Tuning a minibinder against a DUF6879 domain-containing protein

The target was a DUF6879 domain-containing protein from Nocardiopsaceae, and the sequence used may represent a single domain of it.

Target sequence: MRLGREEWREFFDSYTDYAFRLETLPVYKVAIEDDEYRRFLAGEKRPESELHTDEWLRRVSGYVASGRRLQRVHVITPPLTEYLRYEFEWGYDFNVRVGEEIGIIDTTEAPELSFPAHEDFWLFDDKHVVLMRYEEDGTQIDRLLLEDVDVDEYIARKDAALAMATPYQEYRARLDG

The site of interest lay along a helix near the target's C-terminus and took in the neighbouring loops. The binder was a helical miniprotein of 79 residues.

Starting binder sequence: GETPEEKRIRRRLGYKGMQLFAKAEKAGNKKKRKRALKKIDRLMKLVRSPERMANMEEIDELIAEVEQIIAEDEADNNQ

This is the structural model for those sequences.
Amino acid sequence: MRLGREEWREFFDSYTDYAFRLETLPVYKVAIEDDEYRRFLAGEKRPESELHTDEWLRRVSGYVASGRRLQRVHVITPPLTEYLRYEFEWGYDFNVRVGEEIGIIDTTEAPELSFPAHEDFWLFDDKHVVLMRYEEDGTQIDRLLLEDVDVDEYIARKDAALAMATPYQEYRARLDG
Amino acid sequence: GETPEEKRIRRRLGYKGMQLFAKAEKAGNKKKRKRALKKIDRLMKLVRSPERMANMEEIDELIAEVEQIIAEDEADNNQ
Repeated sequence: MRLGREEWREFFDSYTDYAFRLETLPVYKVAIEDDEYRRFLAGEKRPESELHTDEWLRRVSGYVASGRRLQRVHVITPPLTEYLRYEFEWGYDFNVRVGEEIGIIDTTEAPELSFPAHEDFWLFDDKHVVLMRYEEDGTQIDRLLLEDVDVDEYIARKDAALAMATPYQEYRARLDG
Repeated sequence: GETPEEKRIRRRLGYKGMQLFAKAEKAGNKKKRKRALKKIDRLMKLVRSPERMANMEEIDELIAEVEQIIAEDEADNNQ
């Protein structure tokens, strides 16, 4: 079943224990058109005075305050794209402050071992899978709630990704040094 | 805190688990595929656990069991 924007928001907010996201793309085109991305490209630092207006930070804070977990693993092949630099400096750097758990799989750290290709997805409460489908250029196609899914496949994929990932703060610190 | 050596072991076992997962999801026999995926999930949960070093015997056994399931499936598919 395809989820529209409002259906997606309501579905997402209904999870009770934890949500897991696999991210695999070097660019997500919707964010490129954002005023924030343009300011980043102009050399601006994200102003802390504006963080209170960030919808995602507010949502994550609420999830965590209610005892829920929100986990993300991003599979990255250096060199980092401009989008990934933006995502780190304007997104992940702040997302972890409000309790989003972010891991990085850097594909160059074990080049003899490949991470199996897979579409982006969200897994909710080890029960519900939503495919996040994109065109090659990062333009979102849709959000597909899977109705006939082998959830055990996705659970195993999540646990493996989390086992392989480097915590974002550690990975980020290595980039600065 | 995780020591550097413990982190290295966790990451190596994670890579091994992903290799096994990639093979298991291609299994032609649905029953064997489900068995293998369940064992891989158990394996990855042990690898993620702070107690992973205490569980290395079970981890090694799970790896061997998954490898056997995959080998049996490949043999069946070559018949």

All structures and binding outcomes described here came from computational prediction, and none was measured. Each candidate was made by mutating the current lead, the best binder design up to that point, and was compared with it. The starting design served as the first lead, although it could not be placed reliably on the target.

1. Arg11→Lys and Gln19→Leu, both in the binder's first helix, gave a candidate predicted to bind worse. One mutation kept a positive charge, while the other exchanged an amide for a hydrocarbon. Neither design had a dependable placement, so no contact explained the loss.

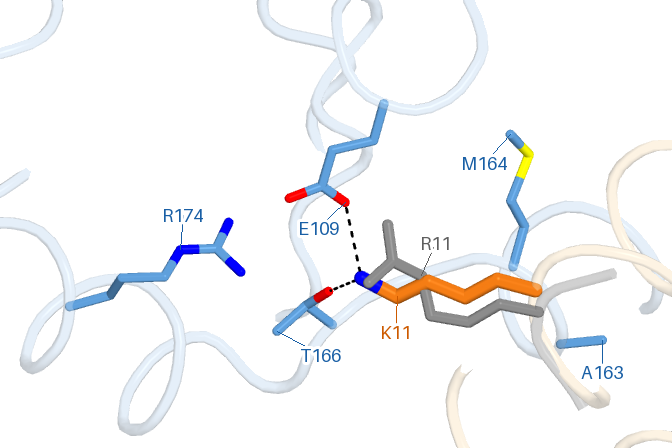
Arg11→Lys near target Ala163, Met164 and Thr166, with the old side chain in gray, the new one in orange and target residues in blue. Each close-up shows one of several predicted models, with close polar atoms joined by dashes; the text goes by what most predictions agree on, which may be fewer bonds.

2. Phe21→Asn, also in the first helix, made predicted binding worse. A large aromatic ring gave way to a small polar group. The loss of hydrophobic surface may have mattered, but the binding geometry remained uncertain.

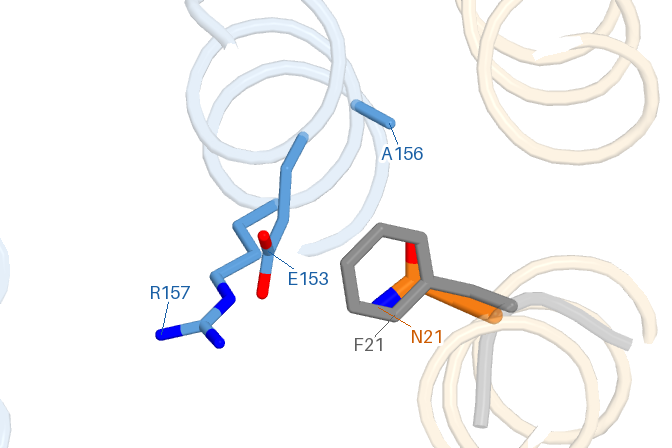
Phe21→Asn with target Glu153, Ala156 and Arg157.

3. Pairing Phe21→Met with Lys45→Tyr, in the second helix, produced a design expected to bind worse. The first mutation replaced a ring with a flexible chain, and the second replaced a charge with a ring. Their effects could not be separated.

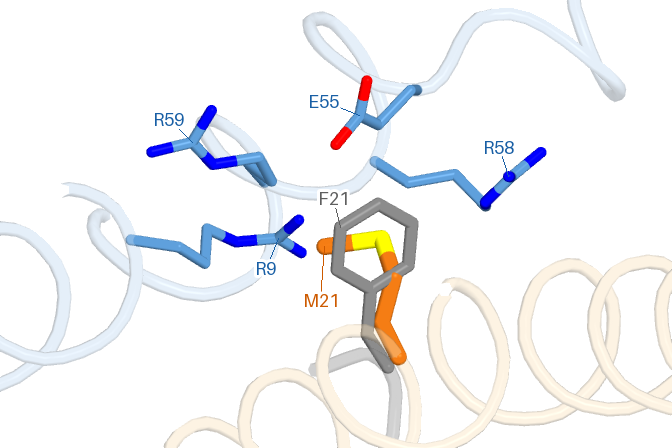
Phe21→Met with target Arg9, Glu55, Arg58 and Arg59, the old binder overlaid on the new pose.

4. With Arg10→Trp in the first helix and Leu37→Met in the second, the candidate was predicted to bind worse. It traded a positive charge for a bulky indole and a branched side chain for an unbranched one, without settling into a clear position.

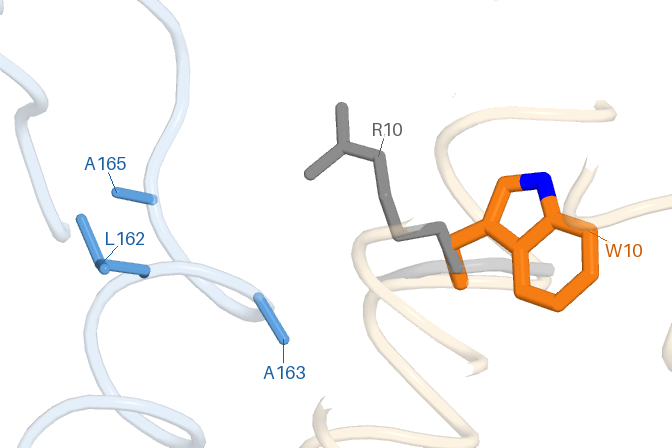
Arg10→Trp beside target Leu162, Ala163 and Ala165.

5. Lys7→Arg in the first helix and Met44→Ile in the second worsened computed binding. Both kept their chemical class while changing shape. Isoleucine branches close to the backbone and suits helices less well than methionine, though no reliable contacts pointed to a cause.

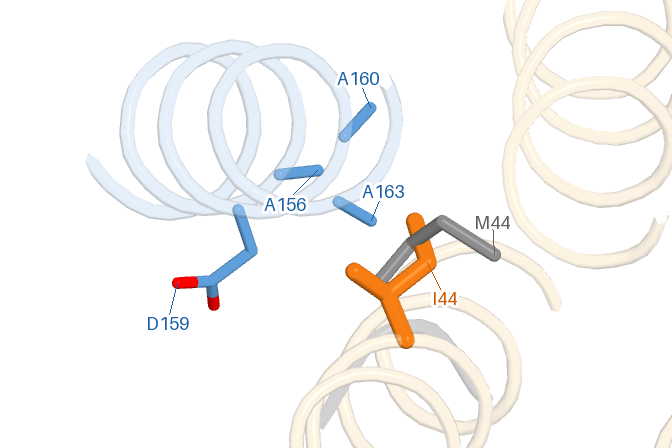
Met44→Ile with target Ala156, Asp159, Ala160 and Ala163.

6. The candidate carrying Arg48→Lys, in the second helix, was predicted to bind worse. Since the charge was unchanged, something else about the side chain, perhaps its shape or reach, appeared to count.

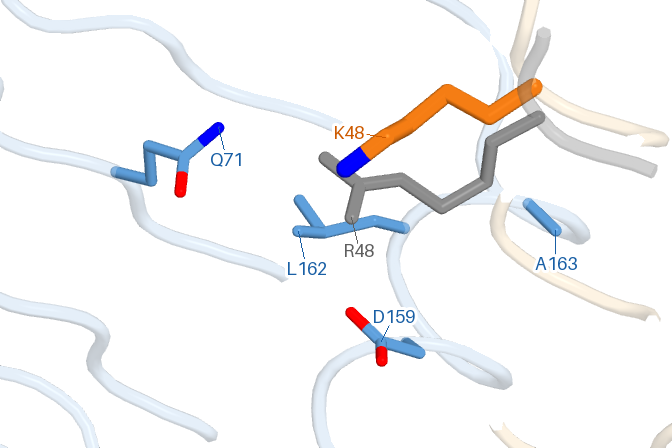
Arg48→Lys near target Gln71, Asp159, Leu162 and Ala163.

7. Ala22→Lys, in the first helix, left predicted binding about the same. Replacing a methyl group with a long, charged chain did not resolve where the binder sat, and the mutation was not kept.

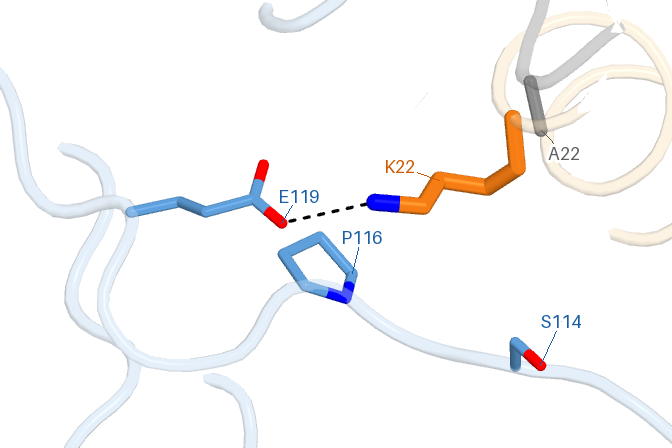
Ala22→Lys with target Ser114, Pro116 and Glu119.

8. After Phe21→Trp, the binder was expected to bind worse. A larger ring system evidently could not stand in for phenylalanine, although the complex was too uncertain to show why. The starting design remained the current lead.

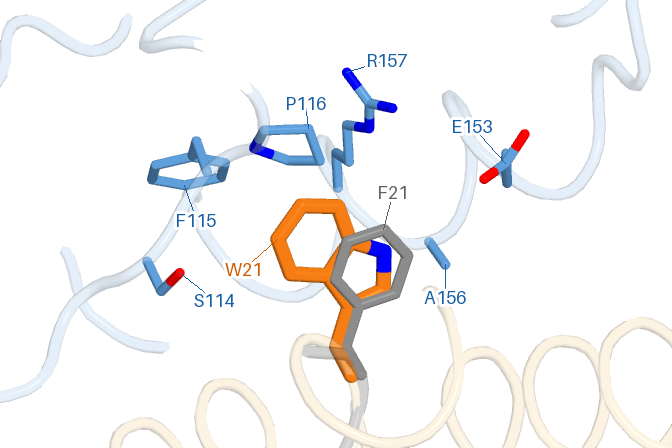
Phe21→Trp among target Ser114, Phe115, Pro116, Glu153, Ala156 and Arg157.

9. Arg11→Lys together with Leu37→Phe was predicted to bind better. The binder now took a well-defined position, in which Lys11 hydrogen-bonded to target Thr166 and Phe37 rested against target Asp152 and Glu153. A broad ring can cover the carbon portions of acidic side chains, and the two contacts may have secured opposite ends of the site. Lys11 had also appeared in candidate 1 with a different partner, but neither mutation was tested alone. Both were carried forward in the new lead.

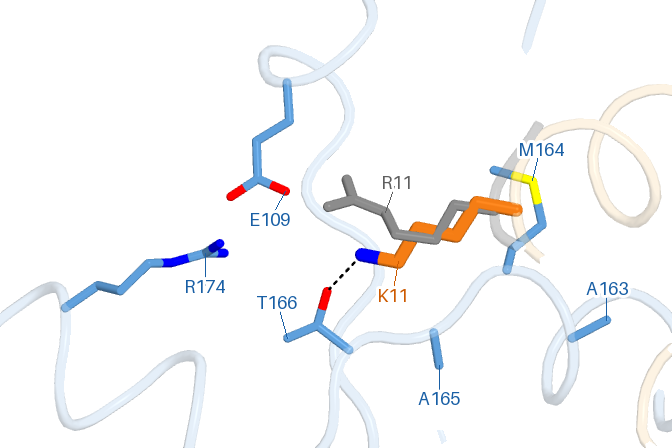
Arg11→Lys with target Ala163, Met164, Ala165 and Thr166.

10. Phe21→Tyr gave worse modelled binding than the current lead. The binder's Phe21 had nestled against target Glu153, Ala156 and Arg157, and with tyrosine the placement became uncertain. Taken with asparagine, methionine and tryptophan, this suggested a preference for a plain nonpolar ring of phenylalanine's size.

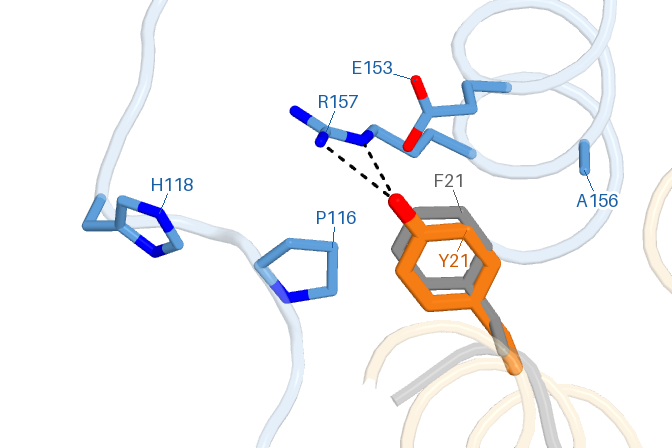
Phe21→Tyr near target Pro116, His118, Glu153, Ala156 and Arg157.

11. With Lys38→Tyr, in the second helix, the design was predicted to bind worse. Lysine had lain against target Asp152 and formed a salt bridge with it. Neutral tyrosine could not supply that pairing, which may explain why the binder no longer docked convincingly.

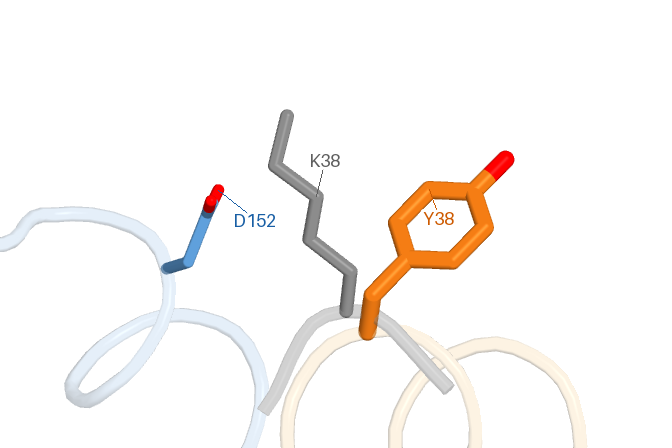
Lys38→Tyr beside target Asp152.

12. Gly14→His in the first helix and Lys34→Arg in the second made predicted binding far worse. Gly14 had only grazed target Ala163 and Met164, while Lys34 had formed a salt bridge with target Asp150. The candidate lacked a trustworthy placement. Histidine may have crowded the close approach that glycine allowed, but the arginine could also have contributed.

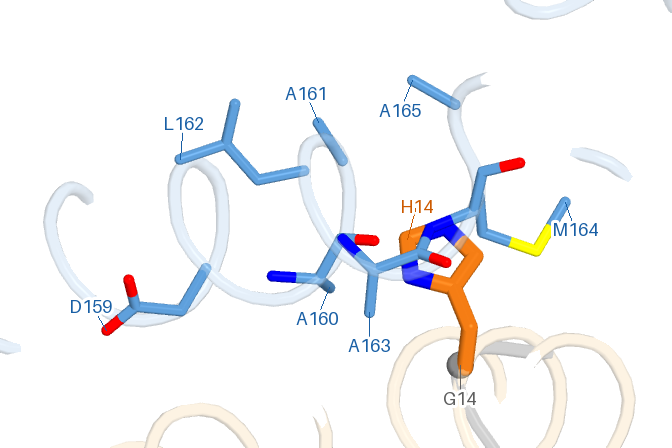
Gly14→His against target residues Asp159 to Ala165, the candidate superimposed on the earlier design's pose.

13. The Arg48→Glu candidate was expected to bind far worse. Arginine had contacted target Asp159, Leu162 and Ala163 and made a salt bridge with Asp159, despite sitting near the positive target Lys158. Reversing the charge probably turned attraction to Asp159 into repulsion, and the defined binding mode disappeared.

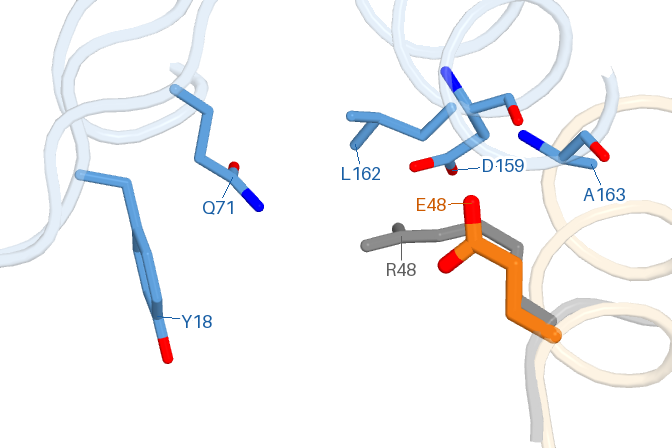
Arg48→Glu with target Tyr18, Gln71, Asp159, Leu162 and Ala163.

14. Lys45→Ser led to worse predicted binding. The binder's lysine had leaned on target Asp159, whereas the serine version could not be positioned with confidence. Serine was presumably too short to keep that contact and, like the tyrosine tried earlier, offered no complementary charge.

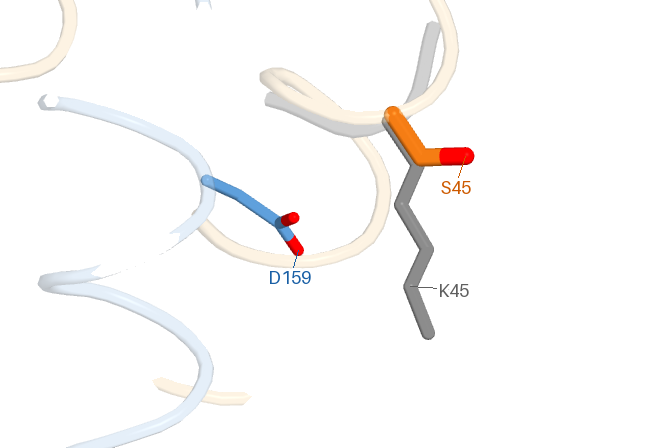
Lys45→Ser beside target Asp159.

15. With Asp41→Val, in the second helix, the binder was predicted to bind far better. Aspartate had touched target Ile155 while holding a negative charge close to target Asp159. Valine fitted against target Asp152, Ile155 and Ala156, so it probably both relieved repulsion and improved nonpolar packing. Elsewhere, binder Arg10, Lys11 and Ile40 gained contacts with target Ala163, Met164 and Ala156, respectively, although binder Lys34 lost its salt bridge to target Asp150. This candidate became the current lead.

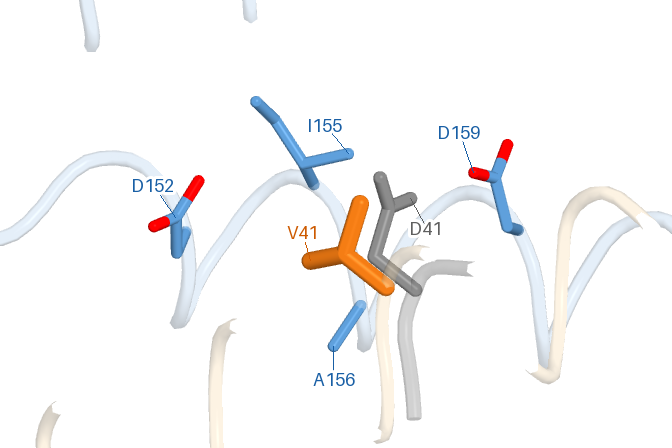
Asp41→Val among target Asp152, Ile155, Ala156 and Asp159.

16. Ala22→Asn yielded a design expected to bind far better. Alanine had made no consistent contact, but asparagine hydrogen-bonded to the backbone of Ser114 in a target loop. Binder Tyr15, Met18 and Gln19 also gained packing against target Ala110, Ala161 and Leu113, respectively, while the salt bridge from binder Glu25 to target Arg157 was lost. The short amide seemed to tether the first helix to the loop. Lysine had brought no gain here, though it was tested in an earlier background. Asn22 was carried forward.

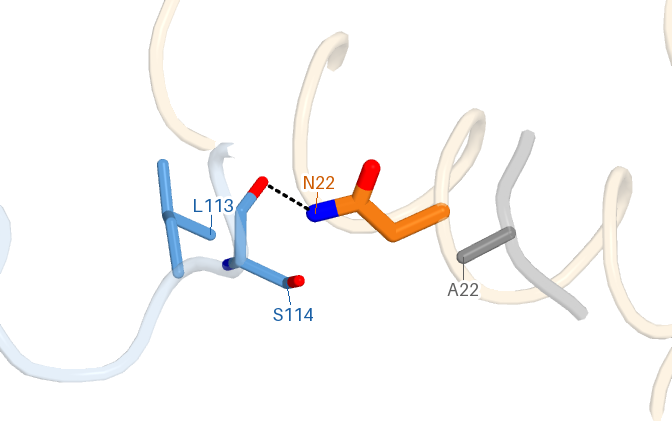
Ala22→Asn with target Leu113 and Ser114.

17. Combining Arg10→Tyr with Lys34→Met made computed binding far worse. Arg10 had rested on target Ala163 and hydrogen-bonded to its backbone, and Lys34 had still touched target Asp150. Removing two positive charges from a binder facing an acidic target may have been costly, but with no credible complex and two simultaneous mutations, the cause stayed open.

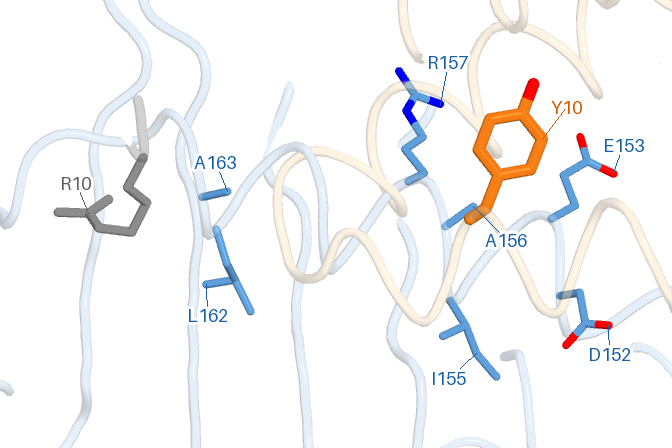
Arg10→Tyr with target residues including Ala156, Leu162 and Ala163, the candidate superimposed on the earlier design's pose.

18. Glu25→Arg in the first helix and Arg48→Leu in the second gave a candidate predicted to bind better. Glu25 had sat near the like charges of target Glu119 and Glu153, whereas Arg25 formed a salt bridge with Glu119, albeit close to the positive target Arg157. Leu48 gave up the salt bridge to target Asp159 but kept the packing against Asp159, Leu162 and Ala163, and it removed a positive charge from beside target Arg69 and Lys158. Binder Phe21 lost its contact with target Ala156. Better charge matching plausibly outweighed the losses, though neither mutation could be credited alone. Both were kept.

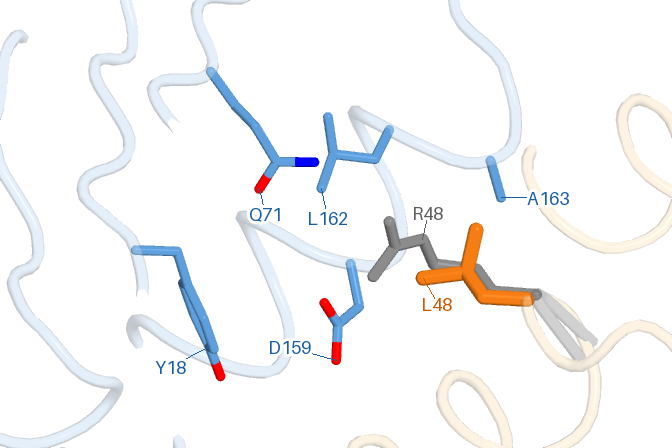
Arg48→Leu with target Tyr18, Gln71, Asp159, Leu162 and Ala163.

Candidate 18 was the best design overall. It was predicted to bind far better than the starting design, with a confidently modelled interface, and it carried Arg11→Lys, Ala22→Asn, Glu25→Arg, Leu37→Phe, Asp41→Val and Arg48→Leu.

Final binder sequence: GETPEEKRIRKRLGYKGMQLFNKARKAGNKKKRKRAFKKIVRLMKLVLSPERMANMEEIDELIAEVEQIIAEDEADNNQ

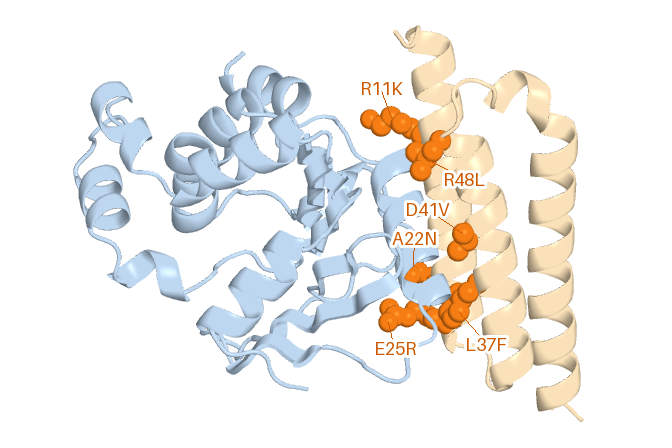
The whole final complex, with the target in pale blue, the binder in pale orange and side chains that differ from the start as orange spheres.

For this target, the predictions favored a nonpolar binder face laid along the helix from target Asp152 to Met164. The binder's second helix supplied Phe37, Ile40, Val41, Met44 and Leu48, and its first supplied Met18 and Phe21, while Tyr15 and Gln19 covered the loop at target Leu113. The clearest single gains came from a small hydrophobic side chain at binder position 41 and an amide at position 22 that could reach the backbone of target Ser114.

Around that core, the predictions favored positive side chains and hydrogen-bond donors. Binder Lys7 paired with target Glu170, Arg25 with target Glu119, and Lys45 with target Asp126 and Asp159, while Arg10 and Lys11 hydrogen-bonded to target Ala163 and Thr166, respectively. The predictions argued against acidic residues at binder positions 41 and 48, near target Asp159, and against each replacement tried for binder Phe21, Lys38 and Lys45. Adding bulk at binder Gly14 and removing the charges of Arg10 and Lys34 also looked unfavorable, although that evidence came only from paired mutations.